The starting design is a nanobody (VHH) of 115 residues, set against a WYL domain-containing protein from Staphylococcus aureus.

Target sequence: MHLQELESKFIKKMYIDPLLSTNRIFEKLKMTIKLRVHESIVERLLDFCDYDSFRQENNRYYVVDFPFIDNSYYFGLILSFGDKCEVIEPTEIRNKMKQTIKKMADNYK

Starting design: QVQLQESGGGLVQAGGSLRLSCAVSGISVRTAFNYWYRQAPGKQRELVAIIAGGGYTEYADSAKGRFTISRDNTKNTVYLQMDNLKPEDTAVYYCNASKGSSQYWGQGTQVTVSS

This is the structural model for those sequences.
């Protein structure tokens, strides 16, 4: 089997399999982020993730694996929790949140 | 075990409407990413709509304004309301549920739109 022939068959399979092409786009946007959340907002987060996603960190805080899409809706949702919610990981999302909050603070100067 | 079962497909005249259902067992539709896909003969399977936790929705351009994804958490069922149907909407429609790294597919339901 020649390498060129194998590559051609692989390319054709990718184009015929809509799951590969479609999921590739959504897989780049869809992710799980790690949040540190105050106990007071846990019930509100249960609309988005299940109870077994939470791990108690201390008396007042939980760490949660949160289903997330990198778009304005999900950033707005996280911002709506104010100081009760912190993005821990991934660093890319944490930094985007940090930059947004900095710009918001400038509006009140 | 996770199972997805589509229903509600059929033959409909252009301009008509259909409502597809995807009954889900084994995982909750409330917190999963739930999708409708479709595949026409000789074409690639394409995403039609998504609904996620908290009621987030998104639509392919071909579906916007005509199709509505929804869910009933009590029945653990996802719906696709399809209005103003066109012959080019003819396809097998599949539901998909994604939770964590796992994905689950139904077997599909045929929608045929006659001119």
């Amino acid at each position: 089997m020649h390498l060129q022939e194998l590559e051609s068959k692989f390319i054709k399979k990718m184009y015929i399999d809509p799951l590969l092409s479609t999921n590739r786009i959504f897989e780049k946007l869809k992710m799980t982020i790690k949040l540190r959340v105050h106990e007071s907002i846990v019930e509100r987060l249960l609309d988005f993730c299940d109870y077994d996603s939470f791990r108690q960190e201390n008396n007042r805080y939980y760490v949660v694996d949160f289903p997330f899409i990198d778009n304005s809706y999900y950033f707005g949702l996280i911002l709506s929790f104010g100081d009760k919610c912190e993005v821990i990981e991934p660093t890319e999302i944490r930094n985007k949140m940090k930059q947004t909050i900095k710009k918001m603070a400038d509006n009140y100067k | 075990q996770v199972q997805l079962q589509e229903s509600g497909g059929g033959l409909v005249q252009a301009g008509g409407s259909l409502r597809l259902s995807c009954a889900v067992s084994g995982i909750s539709v409330r917190t999963a990413f739930n999708y409708w896909y479709r595949q026409a003969p000789g074409k690639q399977r394409e995403l039609v709509a998504i609904i996620a936790g908290g009621g987030y929705t998104e639509y392919a351009d071909s579906a916007k304004g005509r199709f509505t994804i929804s869910r009933d958490n009590t029945k653990n069922t996802v719906y696709l309301q399809m209005d103003n149907l066109k012959p080019e909407d003819t396809a097998v429609y599949y539901c998909n549920a994604s939770k964590g790294s796992s994905q689950y597919w139904g077997q599909g339901t045929q929608v045929t739109v006659s001119s």

Numbering runs sequentially along each chain, not by an antibody scheme. All structures and effects here are computed by prediction, and none is measured.

In CDR1, the binder's Arg30 forms a salt bridge with target Asp50 and a hydrogen bond to the backbone of target Leu46. Beside it, Thr31 rests on the target's Phe48, Cys49 and Asp50, while Phe33 lies against the target's Lys30, Pro67 and Ile69. In CDR2, Gly54 pairs backbone to backbone with target Asp47, and Tyr56 meets the target's Asn71, Tyr73 and Tyr74. From CDR3, Ser98 reaches target Lys30 and Lys99 reaches target Asp50. Framework Tyr37 hydrogen-bonds to target Asn23.

Each design below edits the parent, meaning the best binder so far.

## Design 1: position 100

With Gly100 to Pro in CDR3, the binder is predicted to bind far less readily. The glycine only grazes target Lys30, yet the variant has no reliable placement on the target. Proline restricts the backbone, so it may distort the loop that presents the binder's Ser98 and Lys99.

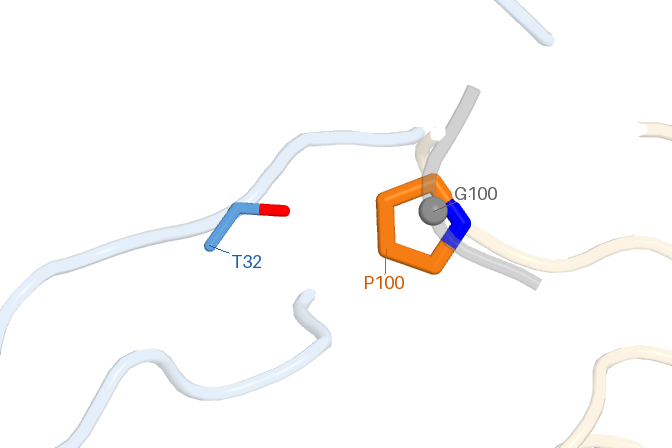
Gly100 to Pro overlaid on the parent's pose near target Thr32, with the old side chain gray, the new one orange and target residues blue. Each close-up shows one of several predicted models, with close polar atoms joined by dashes; some don't hold up in repeat predictions, and the text doesn't count them.

## Design 2: positions 30 and 31

Grafting Arg30 to His and Thr31 to Arg onto the parent greatly loosens its predicted grip. Both original CDR1 residues bond to target Asp50, and no dependable arrangement emerges without them. Histidine is shorter than arginine and mostly uncharged, while arginine may crowd the threonine's site. Either edit could be responsible.

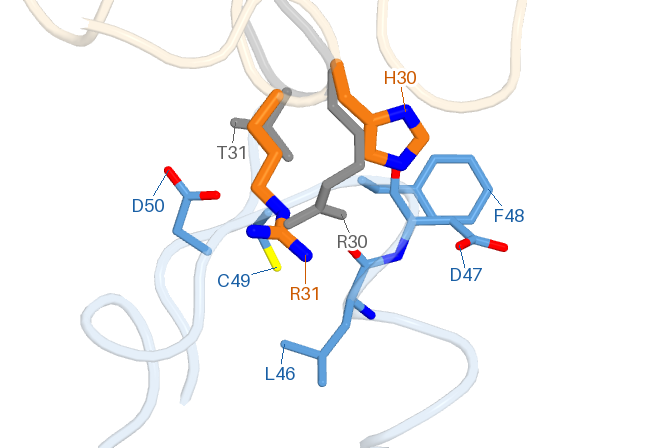
Arg30 to His and Thr31 to Arg on the parent's pose, beside target residues Leu46 through Asp50.

## Design 3: positions 30 and 99

The variant with Arg30 to Asn and Lys99 to His is expected to bind much more weakly than the parent. These edits remove both positive side chains that pair with target Asp50, and the binder's position becomes uncertain. Lost charge pairing is a likely cause, though the share of each edit is unknown.

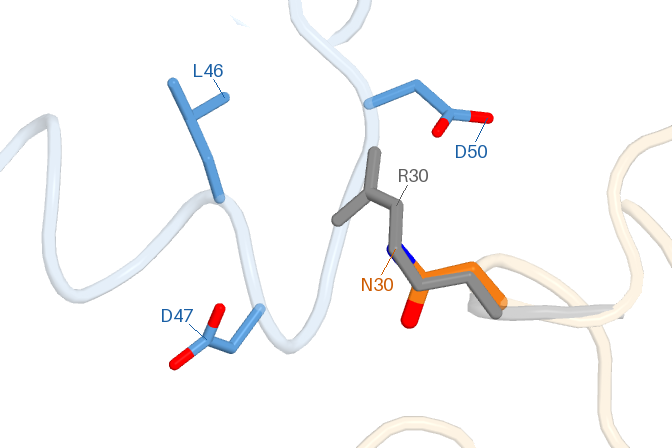
Arg30 to Asn on the parent's pose, with target Leu46, Asp47 and Asp50.

## Design 4: position 53

Applied to this binder, Gly53 to Arg is predicted to be highly detrimental. This CDR2 glycine lies just within reach of the target's Asp47, Phe48 and Tyr74. Arginine might seem a good partner for the aspartate, but no convincing complex forms, perhaps because a long side chain has no room.

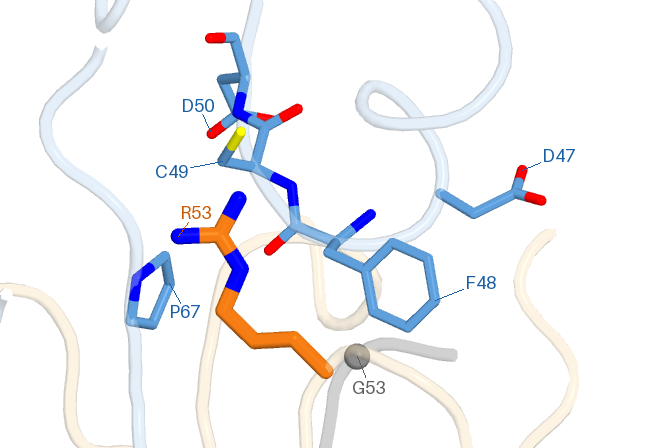
Gly53 to Arg on the parent's pose, among target Asp47, Phe48, Cys49, Asp50 and Pro67.

## Design 5: positions 31 and 33

Together, Thr31 to Trp and Phe33 to Val strongly disfavor predicted binding, leaving the docking unresolved. Tryptophan is much larger than the threonine that nestles against the target's Phe48 to Asp50 stretch. Valine is probably too short to cover the target's Pro67 and Ile69 as phenylalanine does. Crowding, a cavity or both could be at work.

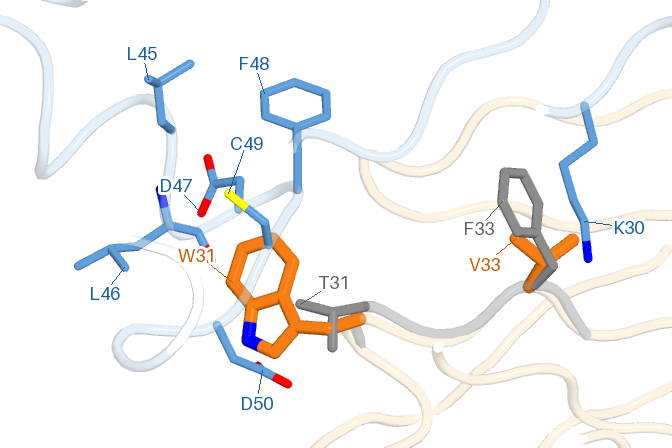
Thr31 to Trp and Phe33 to Val on the parent's pose, with target Lys30 and Leu45 through Asp50.

## Design 6: position 54

Gly54 to Glu renders the binder far less sticky in the prediction, with no clear binding position. The glycine's backbone hydrogen bond to target Asp47 requires a close approach. Glutamate probably hinders that approach, adding bulk and a negative charge beside an acidic residue.

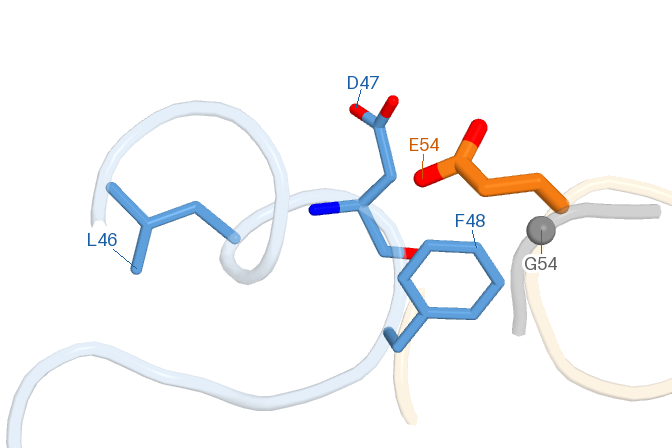
Gly54 to Glu on the parent's pose, next to target Leu46, Asp47 and Phe48.

## Design 7: position 35

Carrying Tyr35 to Lys, the binder is expected to engage the target much less readily. The CDR1 tyrosine makes only slight contact with target Lys30, and the variant cannot be placed with confidence. One plausible reason is repulsion between the new lysine and the target's own.

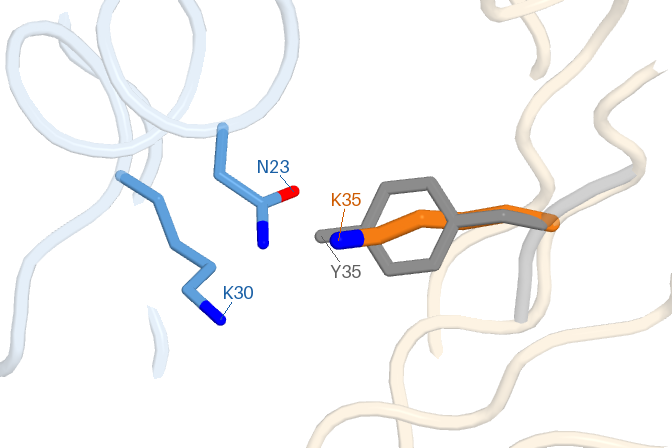
Tyr35 to Lys on the parent's pose, near target Asn23 and Lys30.

## Design 8: position 53

Introducing Gly53 to Asp sharply weakens the parent's modelled grip. The glycine's light contacts with the target's Asp47, Phe48 and Tyr74 give way to an undefined interface. Since arginine has the same effect, the sign of the charge is unlikely to be the explanation. The site probably needs glycine's small size or backbone freedom.

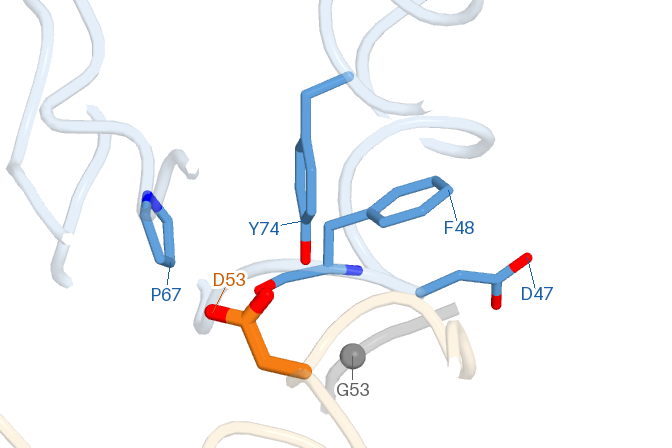
Gly53 to Asp on the parent's pose, with target Asp47, Phe48, Pro67 and Tyr74.

## Design 9: positions 33 and 98

Combining Phe33 to Leu with Ser98 to Phe is predicted to give far weaker binding. Both original residues contact target Lys30, and the variant finds no trustworthy fit. Leucine stays hydrophobic but lacks the flat ring, while phenylalanine is bulky and cannot make serine's side-chain hydrogen bond. The two effects cannot be separated.

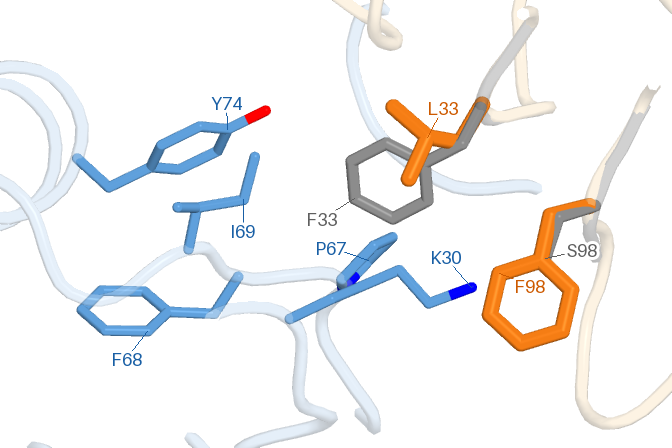
Phe33 to Leu and Ser98 to Phe on the parent's pose, with target Lys30, Pro67, Phe68, Ile69 and Tyr74.

## Design 10: position 52

Ala52 to Leu, in CDR2, is predicted to be detrimental to binding. Alanine just brushes target Tyr74, whereas leucine presses against both that residue and target Ile69. The binder shifts, and its Tyr35 gains a hydrogen bond to target Glu27, but its Tyr56 comes off target Tyr74. The new packing seems to displace a more useful contact.

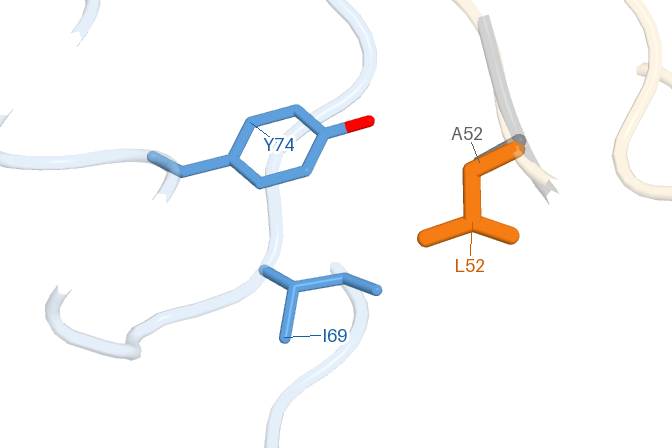
Ala52 to Leu beside target Ile69 and Tyr74.

## Design 11: positions 52 and 98

The pairing of Ala52 to Ser and Ser98 to Asp heavily disfavors binding in the model, and the orientation is left in doubt. Serine puts a polar group near target Tyr74. Aspartate could in principle turn the hydrogen bond to target Lys30 into a salt bridge, so the old contacts offer no clear explanation.

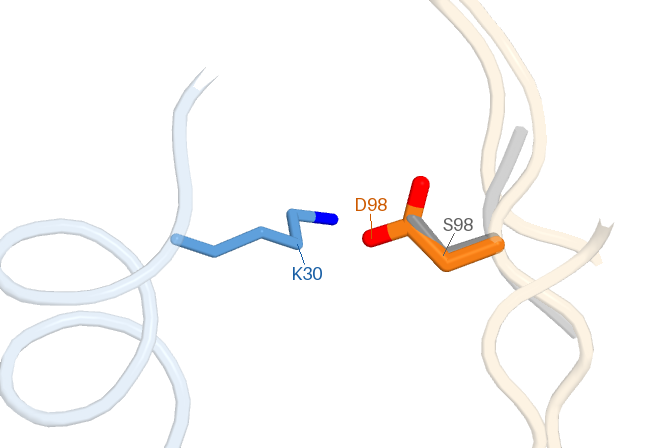
Ser98 to Asp on the parent's pose, facing target Lys30.

## Design 12: position 56

Tyr56 to Gln is expected to make the binder much less sticky, and no credible complex results. The tyrosine hydrogen-bonds to target Asn71 while lying against the target's Tyr73 and Tyr74. Glutamine can also form hydrogen bonds, which suggests that the aromatic ring and its reach are what matter.

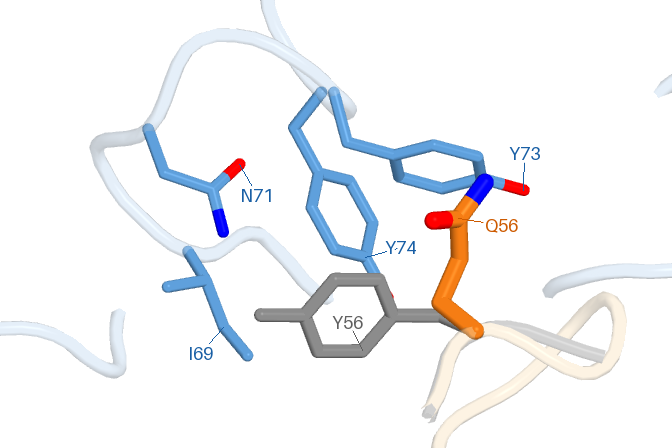
Tyr56 to Gln on the parent's pose, with target Ile69, Asn71, Tyr73 and Tyr74.

## Design 13: positions 28 and 30

With Ser28 to Arg and Arg30 to Lys, the binder is predicted to bind more readily. Ser28 has no lasting target contact, but Arg28 forms a salt bridge with target Asp50. The binder's new Lys30 gives up arginine's bonds to target Leu46 and Asp50, and instead rests against target Asp47 in a salt bridge. The binder's Tyr35 also gains a hydrogen bond to target Glu27.

CDR1 now pairs with both aspartates, which plausibly explains the gain, though neither edit is tested alone. This design becomes the parent.

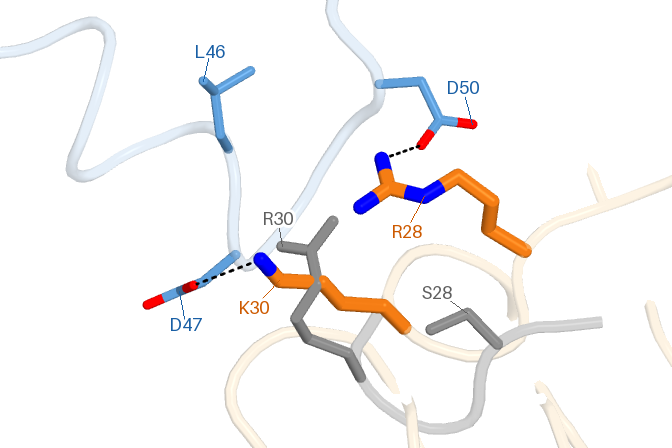
Ser28 to Arg and Arg30 to Lys, with target Leu46, Asp47 and Asp50.

## Design 14: positions 31 and 54

Adding Thr31 to His and Gly54 to Val to the new parent severely loosens its computed grip. The threonine hydrogen-bonds to target Asp50 and the glycine to the backbone of target Asp47. Both replacements are larger, so crowding at either site could explain why the binder no longer settles into a definite position.

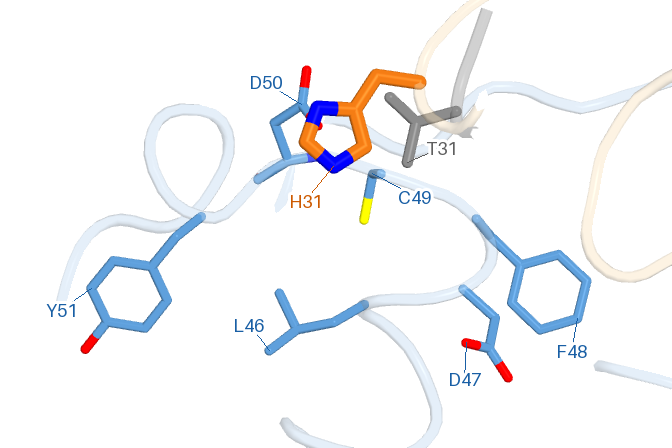
Thr31 to His on the parent's pose, along target residues Leu46 through Tyr51.

## Design 15: positions 50 and 103

The variant with Ile50 to Met in CDR2 and Gln103 to Ser in CDR3 is expected to bind more strongly than the parent. Isoleucine sits against target Phe26, whereas methionine only skims target Ile69. Glutamine lightly touches the target's Glu27 and Lys30, and serine has no consistent contact.

The edited residues' own contacts do not explain the gain, but the binder also moves. Its Arg45 and Trp105 come to rest on target Leu19, and its Glu58 hydrogen-bonds to target Asn71. Its Tyr35 loses the bond to target Glu27, and its Leu47 leaves target Asn23. The benefit may lie in this repositioning, and both edits are carried forward.

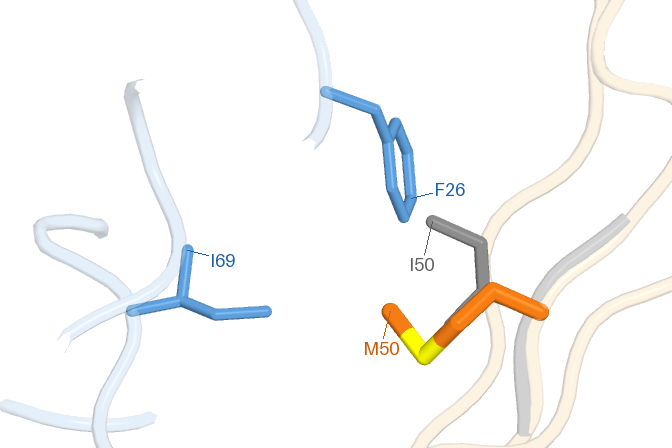
Ile50 to Met, with the old binder laid onto the new pose near target Phe26 and Ile69.

## Design 16: positions 31 and 99

Applied together, Thr31 to Phe and Lys99 to Ser are predicted to be very harmful to binding. They remove the side chains that give target Asp50 a hydrogen bond and a salt bridge, and the docking becomes unreliable. Every larger residue tried at position 31 accompanies a steep drop, hinting at a tight site, but always alongside a second edit.

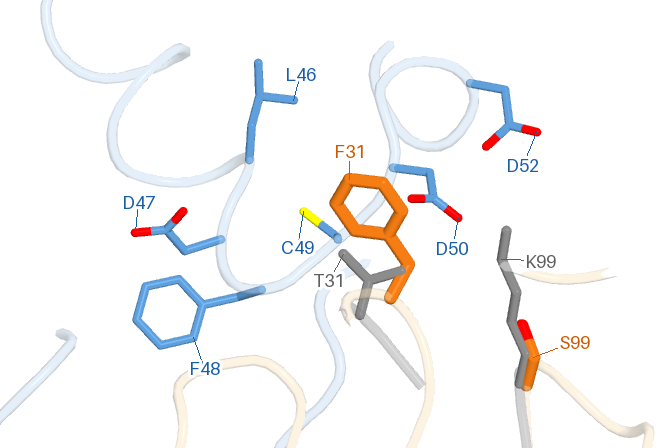
Thr31 to Phe and Lys99 to Ser on the parent's pose, with target Leu46 through Asp50 and Asp52.

## Design 17: position 35

Tyr35 to Val favors predicted binding. In this parent the tyrosine lies against target Phe26, and valine keeps that contact. The binder shifts so that its Phe33 also reaches target Phe26 and its Leu47 meets target Thr22, while its Arg45 and Trp105 leave target Leu19. A compact, uncharged side chain probably lets the neighbors close in, without the repulsion suspected for lysine. The edit is kept.

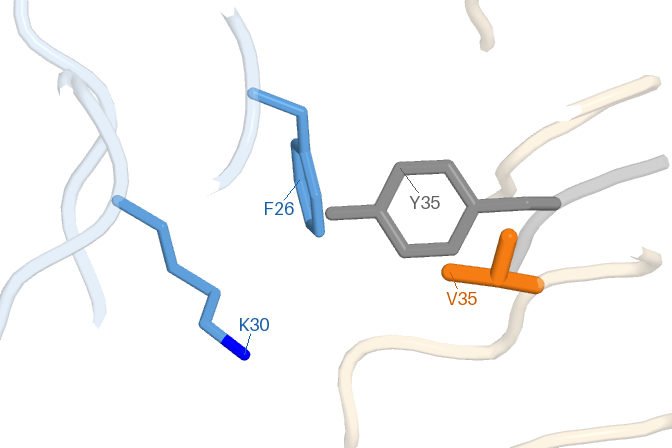
Tyr35 to Val, with target Phe26 and Lys30.

## The final design and what the target wants

Design 17 is the best overall, with a confidently modelled interface and far better predicted binding than the start. It carries Ser28 to Arg, Arg30 to Lys, Tyr35 to Val, Ile50 to Met and Gln103 to Ser.

Final design: QVQLQESGGGLVQAGGSLRLSCAVSGIRVKTAFNVWYRQAPGKQRELVAMIAGGGYTEYADSAKGRFTISRDNTKNTVYLQMDNLKPEDTAVYYCNASKGSSSYWGQGTQVTVSS

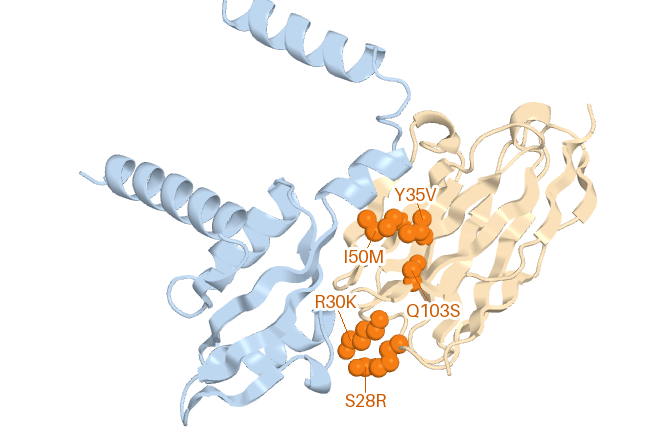
The whole final complex, with the target pale blue, the binder pale orange and side chains that differ from the start as orange spheres.

The predictions favor long, positive side chains facing the target's aspartates. The binder's Arg28 pairs with target Asp50, its Lys30 with target Asp47, and its Lys99 with target Asp50 and Asp52. Small hydroxyl-bearing residues appear to suit positions 31 and 98, which bond to target Asp50 and Lys30 respectively, although neither is edited alone.

They also favor nonpolar cover for target Phe26, supplied in the final pose by the binder's Phe33, Val35, Leu47 and Met50. The ring of Phe33 extends over the target's Pro67, Phe68 and Ile69. Position 56 appears to need an aromatic residue against the target's Tyr73 and Tyr74, with Tyr56 and Glu58 both hydrogen-bonding to target Asn71.

On the binder, the predictions argue against replacing Gly53 or Gly54, adding bulk at 52, or placing lysine at 35 or proline at 100. They also caution against enlarging Thr31 or removing the positive charges that face the target's acidic patch.